# Reading a minibinder's interface, swap by swap

The target is a Knr4/Smi1-like domain-containing protein from Mycobacteriaceae: MDRGSFEQKFEELVSEGDPYGIRNTSGLDEANIAIVEDELQAGLPEDYKWFLARYWTGMFGSVDLYTLQSNDRSYIGKRQPEETLGKFVAFSDDGFGNAYCFPVENGRCVDRVVIVPLLPSEYTGETVSGGFLDFLSTHA

The starting design is a 77-residue minibinder: NPDVETRVRVVIVIGRNTYGIKIREKRLSDDTVLIVGELTKNHHPQKILKAKISKDDADATVARFLGELLAAVAADN

The two are predicted to dock like this:
């Protein structure tokens, strides 16, 4: 989903009289994003960074996004399960013991969403969306 | 997130399908909450319910959303 189509869909959700869940933008400057990417050892997806710079972390529909503020309990740097290290970057969870993640390739997140079980089980990384904005759109 | 509470978390397995029902309450102010209900089928969202209401109506709204999401599971089978 392109950014213009996402903005149009978000506007429609507002017009339905339930805009959200969307929260503050603290910690979204370029210097902080670079520190977070260094800590994660992975570049974050461009549409993910665009969304956070324009909107906010926290709840968007049924999704509760991790924050980029290092002093927050939900800080993305504190929410990386051992099972995902080096392979994925977790940006949220489904509330059933699974993480929503970006796969990592060559030090950079792929703009695709996979679900990763965090309990001892077969570790699949099943794709649940072809992109971050599509993922949010189907959960709003 | 300290402002969000999970009120309902249920997994239902029917044959080869796994359904997840999650209903969360988010505090918006001292007297207003957002209730968000989600039904997933095999990790894919099927239905999203949302209501911005008085906290005094939260229990009733959670019960109503649970009923609606369970009905959607039944309708899929």
């Amino acid at each position: 989903m392109d950014r213009g189509s996402f903005e149009q869909k978000f506007e429609e959700l507002v017009s339905e009289g339930d805009p959200y869940g969307i929260r503050n933008t603290s910690g979204l400057d370029e210097a902080n994003i670079a520190i977070v990417e260094d800590e994660l050892q992975a570049g974050l997806p461009e549409d993910y960074k665009w969304f956070l710079a324009r909107y906010w972390t926290g709840m968007f529909g049924s999704v509760d996004l991790y924050t980029l503020q290092s002093n927050d309990r939900s800080y993305i740097g504190k929410r990386q399960p051992e099972e995902t290290l080096g392979k994925f970057v977790a940006f949220s969870d489904d509330g059933f013991g699974n993480a929503y993640c970006f796969p990592v390739e060559n030090g950079r997140c792929v703009d695709r969403v996979v679900i990763v079980p965090l309990l001892p089980s077969e570790y699949t990384g099943e794709t649940v969306s072809g992109g971050f904005l599509d993922f949010l759109s189907t959960h709003a | 997130n300290p402002d969000v509470e999970t009120r309902v978390r249920v997994v239902i397995v029917i044959g080869r399908n796994t359904y997840g029902i999650k209903i969360r309450e988010k505090r918006l102010s001292d007297d207003t909450v957002l209730i968000v209900g989600e039904l997933t089928k095999n990790h894919h969202p099927q239905k999203i319910l949302k209501a911005k209401i008085s906290k005094d109506d939260a229990d009733a709204t959670v019960a109503r959303f649970l009923g609606e999401l369970l009905a959607a599971v039944a309708a899929d089978n």

The site combines the target's loops around Tyr20, Met59, Ser62 and Phe96 with Ile115 and Val128 in strands and Thr138 and His139 in a helix. The binder meets it mainly with side chains from four strands. The structures and the effect of every swap are inferred from computer predictions, not measured.

## D3E and R24Y

Is this mutant predicted to bind more weakly than the starting design, or more strongly? Probably neither; the predictions are roughly equal.

On the binder's second strand, Arg24 hydrogen-bonds to the backbone of the target's Ser62. Tyr24 instead bonds to the target's Gly61 backbone and lies against Met59 and Ser62, while the binder's Val36 loses touch with Met59. These changes may cancel. Binder loop position 3 makes no steady contact as Asp or Glu. Neither swap is kept.

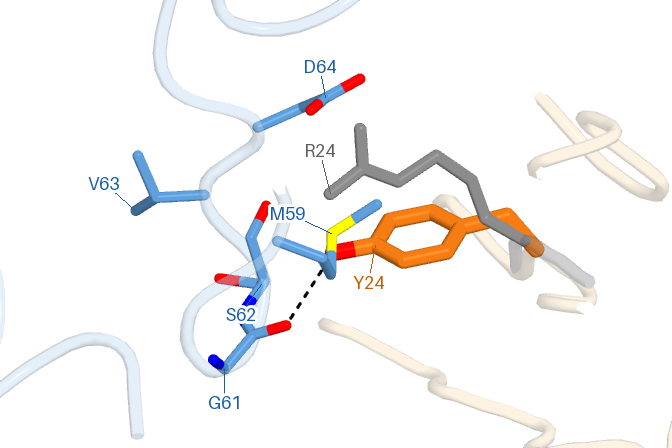
R24Y near the target's Met59, Gly61 and Ser62, with the old side chain gray, the new one orange and target residues blue. The close-ups each come from a single predicted structure, whose polar contacts are dashed; only those that persist from model to model count as bonds in the text.

## R9K and K22E

Does this mutant bind less well than the starting design? Yes, far less well, by prediction.

The binder's Arg9, on the first strand, and Lys22, on the second, both rest against the target's Phe96 and hydrogen-bond to the backbone of its Gly95 and Asp94, respectively. The mutant has no reliable bound arrangement to inspect. Glutamate cannot donate lysine's hydrogen bond and may be repelled by the target's nearby aspartates, but the pairing prevents blaming it alone. Both swaps are dropped.

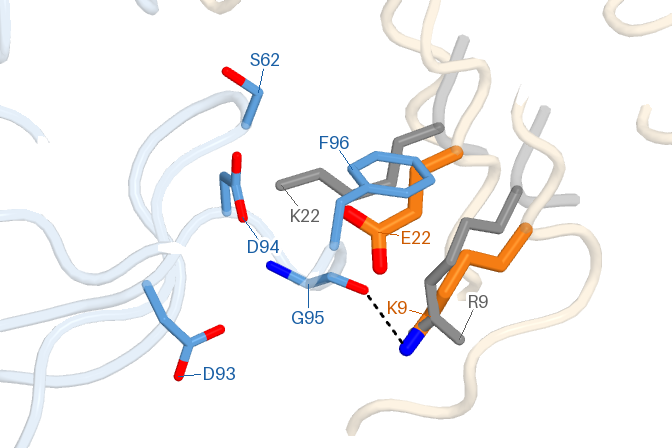
K22E and R9K near the target's Asp94, Gly95 and Phe96.

## I21F and R24F

How would you characterise the effect of this pair? Neutral: predicted binding is about the same.

The binder's second-strand position 21 only grazes the target's Phe96, as Ile or Phe. Phe24 gives up arginine's backbone bond to lie against the target's Met59 and Ser62, and the binder's Val36 again loses Met59. A ring here may simply trade one contact for another. The starting design stays.

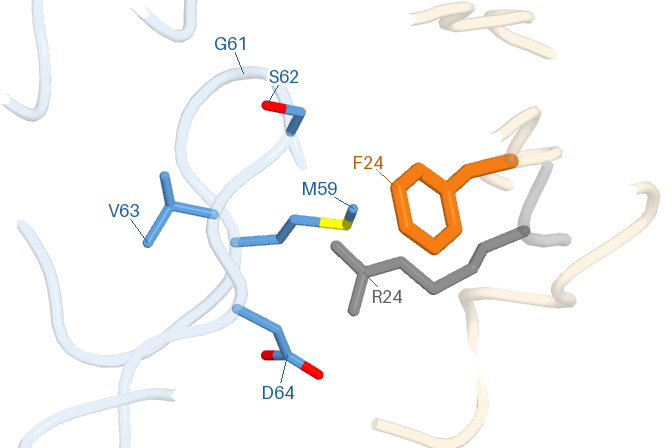
R24F beside the target's Met59 and Ser62.

## T6R

Is binding better after T6R, or not? Better, yes, according to the prediction.

Neither threonine nor arginine makes a steady target contact from this first-strand position in these models, so the contacts do not explain the gain. Added positive charge might suit an acidic target, but that is conjecture. T6R is carried forward, and this mutant becomes the current lead.

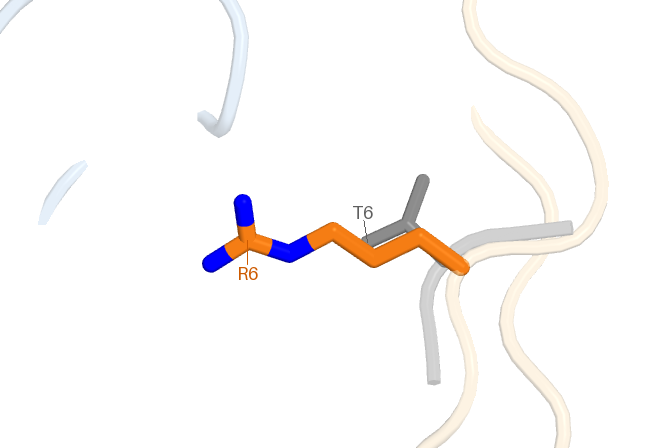
T6R, with no target residue close enough to be drawn.

## P2D and R24M

Is this mutant a poorer binder than the current lead? No, it is predicted to be a better one.

In the binder's opening loop, Pro2 only brushes the target's Arg73, whereas Asp2 forms a salt bridge with it. Met24 gives up arginine's bond to the target's Ser62 backbone and a salt bridge to Asp64 seen in the current lead, settling against Met59 and Ser62 instead. The binder's Lys22 also gains contact with Ser62.

Flexible methionine may fit where rings disturb the binder's Val36, but either swap could account for the gain. Both are carried forward.

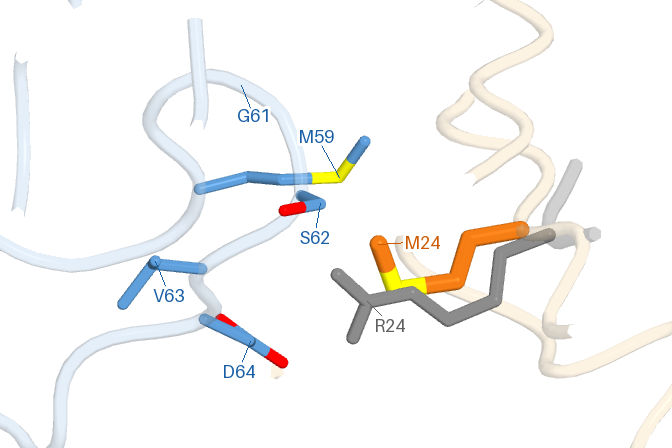
R24M near the target's Met59, Ser62 and Asp64.

## G20R

Can you tell whether G20R damages the interface? It likely does not; predicted binding improves.

Gly20, on the binder's second strand, has no side chain and scarcely reaches the target's Phe96. Arg20 lies against that ring, although the binder's Lys22 loses its packing on the target's Ser62. Covering more of the aromatic surface with a long side chain plausibly explains the gain. G20R joins the current lead.

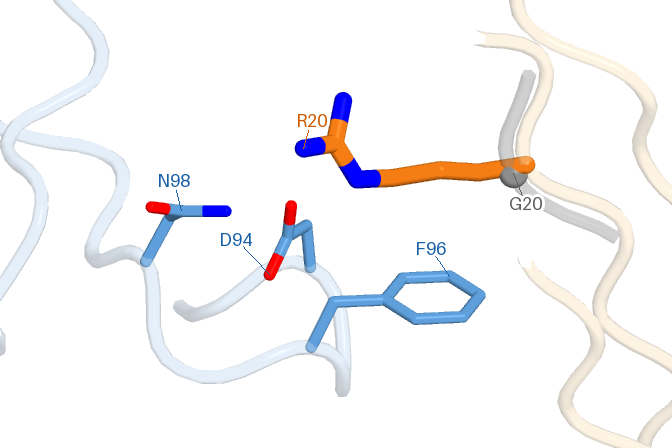
G20R near the target's Asp94, Phe96 and Asn98.

## V11L

Would V11L make predicted binding weaker than the current lead's, or stronger? Probably neither; the two are modelled as roughly equal.

Val11, on the binder's first strand, sits against the target's Phe96, while the larger Leu11 hardly touches it. The binder's Lys52 also loses a hydrogen bond to the target's Gly17 backbone. Neither contact seems decisive, and valine stays.

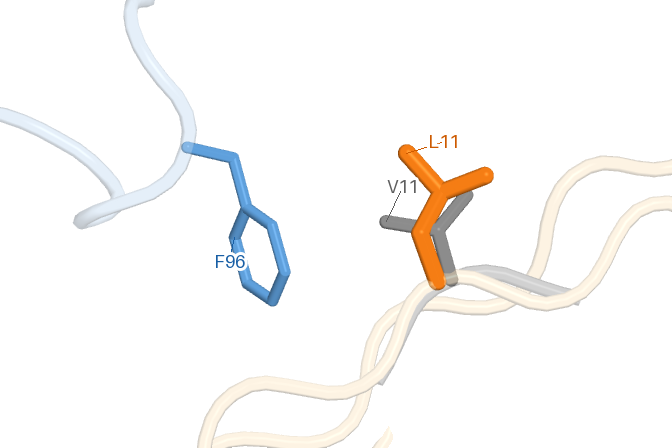
V11L beside the target's Phe96.

## R6H and R20M

Does this mutant bind less well than the current lead? No, it is expected to bind about as well.

In the current lead, the binder's Arg6 now forms a salt bridge with the target's Asp93; His6 merely skims the target's Gly95. Met20 covers the target's Phe96 as Arg20 does, and the binder's Lys52 loses its bond to Gly17 on the target. This suggests that reach matters more than charge at position 20, and that the Arg6 bridge is dispensable, though the pairing blurs both lessons. Both arginines remain.

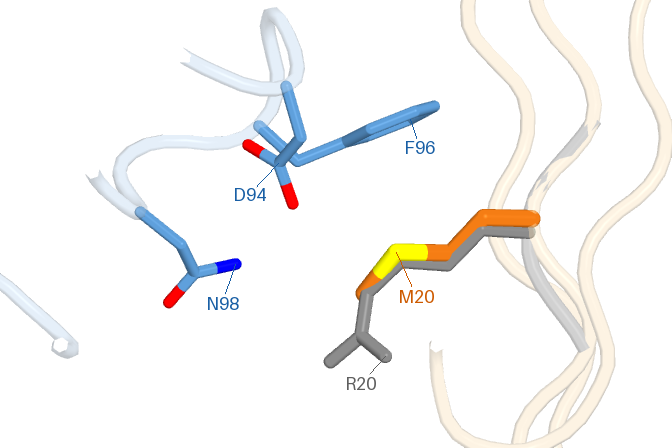
R20M near the target's Asp94, Phe96 and Asn98.

## K26R

What does K26R do to binding? Its predicted effect is neutral.

Lys26, on the binder's second strand, touches the target's Met59 and hydrogen-bonds to its Tyr20 backbone. Arg26 keeps Met59 but shifts the bond to the target's Gly21, which it also lies against. The bond from the binder's Lys52 to the target's Gly17 drops out. Either long, positive side chain seems to serve, and lysine is retained.

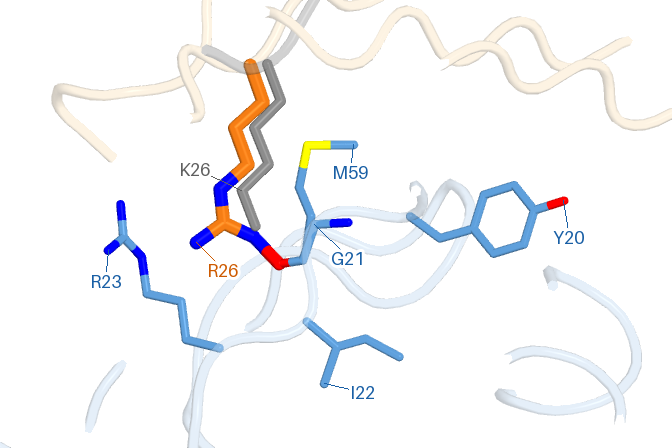
K26R near the target's Tyr20, Gly21 and Met59.

## D2N

Is binding better after D2N, or not? Not better; it is predicted to be essentially unchanged.

The salt bridge between the binder's Asp2 and the target's Arg73 becomes a hydrogen bond from Asn2. A neutral polar partner appears sufficient for that arginine. Asp2 stays.

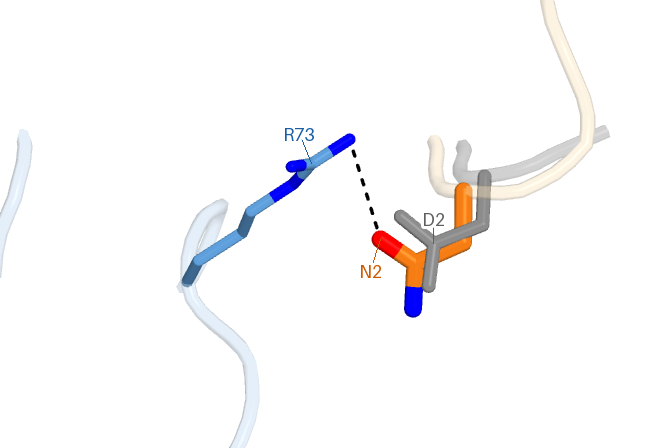
D2N beside the target's Arg73.

## I21V

Is the I21V mutant a poorer binder than the current lead? No, it is computed to be about equivalent.

Valine is one carbon shorter than the binder's Ile21, and both make only glancing contact with the target's Phe96. There seems to be little interface here to lose. The swap is not kept.

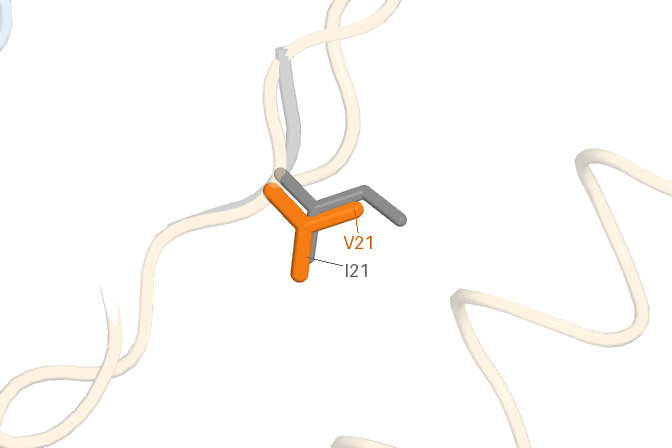
I21V, with no target residue close enough to be drawn.

## I21T

Would you say I21T damages the interface? No, predicted binding holds.

Threonine puts a hydroxyl at the binder's position 21 and still only brushes the target's Phe96. Elsewhere, the binder's Lys50 loses a hydrogen bond to the target's Tyr20, at no apparent cost. The current lead is unchanged.

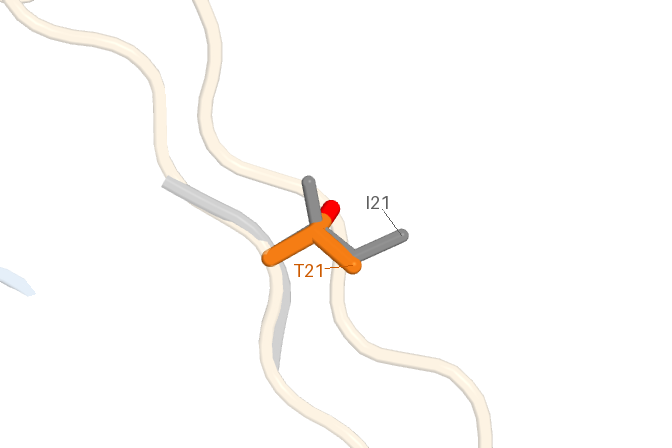
I21T, shown without target residues because none is close enough.

## I21M

Is the I21M mutant expected to bind more weakly than the current lead, or more strongly? More weakly, according to the prediction.

The binder's Met21 grazes the target's Phe96 just as isoleucine does, so local contacts do not explain the decline. Farther away, the binder's Asp2 loses its salt bridge with the target's Arg73, and its Val36 leaves the target's Met59. The effect may be indirect, through a shift in how the binder sits. The swap is discarded.

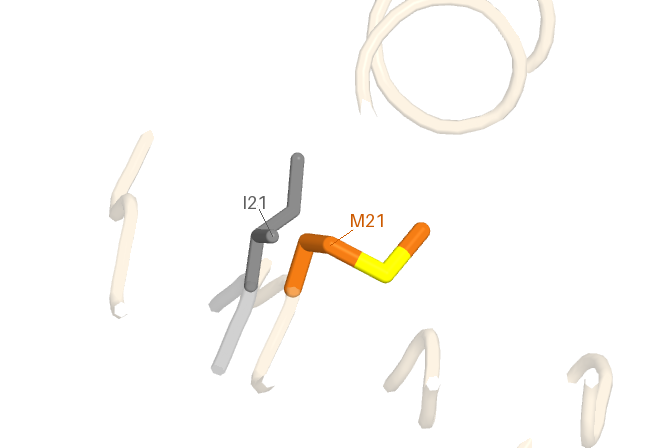
I21M, with no target residue near enough to appear.

## V10K and K22D

Does this mutant bind less well than the current lead? Yes, predicted binding falls sharply.

The binder's first-strand position 10 scarcely meets the target's Phe96 as Val or Lys. In the current lead, Lys22 hydrogen-bonds to the backbones of the target's Ser62 and Asp94. Asp22 still touches Phe96 but makes neither bond, and the binder's Lys52 lets go of the target's Gly17. A short, acidic side chain is a poor partner for backbone carbonyls, though V10K may share the blame. Neither swap is kept.

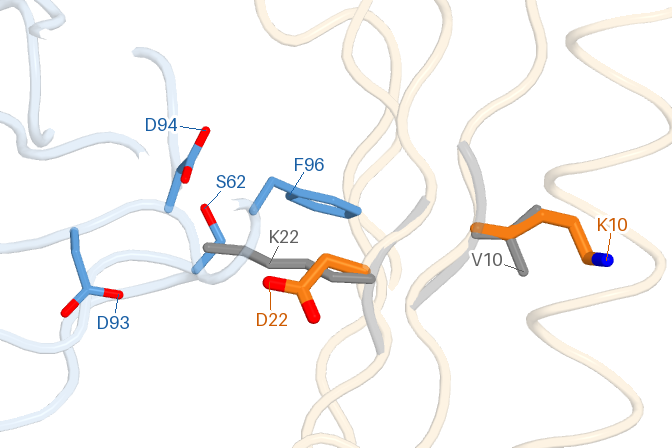
K22D and V10K near the target's Ser62, Asp94 and Phe96.

## I21P

How would you describe the effect of I21P? Neutral: modelled binding is much the same.

Proline often disrupts strands, yet the binder's Pro21 keeps the same faint contact with the target's Phe96. The binder's Arg9 gains packing on the target's Gly95, while its Lys22 and Lys52 lose their bonds to the target's Ser62 and Gly17, respectively. Lys22 keeps its bond to the target's Asp94, which may be the more important one. Isoleucine stays.

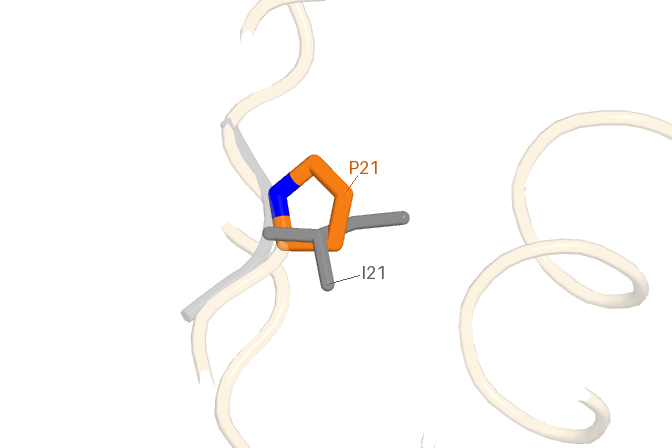
I21P, with no target residue within drawing range.

## K22F

Is binding better after K22F, or not? It is not; the prediction is far worse.

The binder's Phe22 lies against the target's Phe96 but cannot make lysine's bonds to the Ser62 and Asp94 backbones. Losses spread: the binder's Arg6, Met24 and Val36 part from the target's Asp93, Ser62 and Met59, respectively. This lone swap shows that Lys22 matters, and suggests that packing without its positive, hydrogen-bonding tip is not enough. Lysine stays.

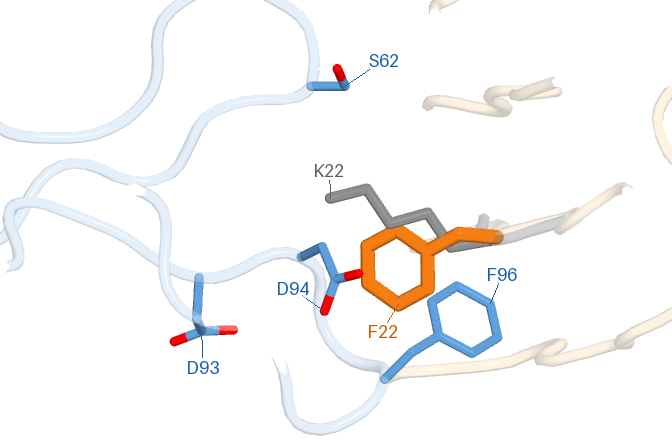
K22F near the target's Ser62, Asp94 and Phe96.

## The resulting design

The best design carries P2D, T6R, G20R and R24M: NDDVERRVRVVIVIGRNTYRIKIMEKRLSDDTVLIVGELTKNHHPQKILKAKISKDDADATVARFLGELLAAVAADN

Its interface is confidently modelled, and it is predicted to bind far better than the starting design.

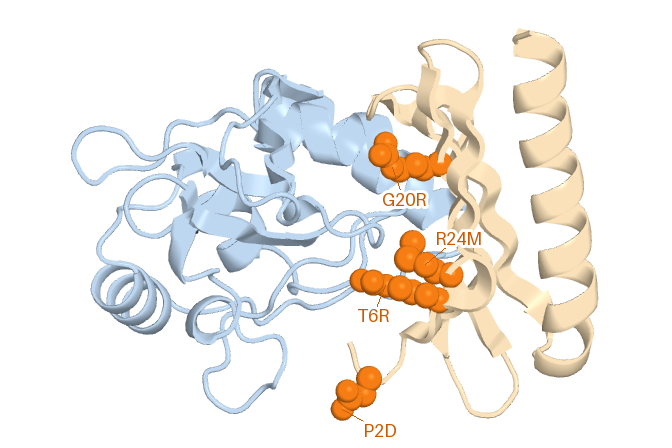
The whole final complex, with the target pale blue, the binder pale orange and the side chains that differ from the start as orange spheres.

## What this target wants

Above all, the predictions favor lysine at binder position 22, lying against the target's Phe96 and bonding to the backbone at Asp94 and Ser62. Every mutant with an acidic or aromatic residue there fares far worse. They also favor covering Phe96 with a long side chain at binder position 20, either Arg or apparently Met, alongside the binder's Arg9 and Val11.

Near the target's Met59, the favored design has Met at binder position 24, where aromatic rings show no advantage, and Lys at 26, where Arg also serves. Asp or Asn at binder position 2 suits the target's Arg73. Arg at position 6 is favored over Thr, though its bridge to the target's Asp93 may be optional. Binder position 21 tolerates varied side chains, but methionine is best avoided.

The binder's Leu34, Val36 and Glu38 meet the target around Tyr20, Met59 and Ser62, while its His43, His44, Pro45 and Ile48 cover the target's Ile115, Val128 and His139 region. None of these binder residues is varied here, so the predictions leave their best chemistry open.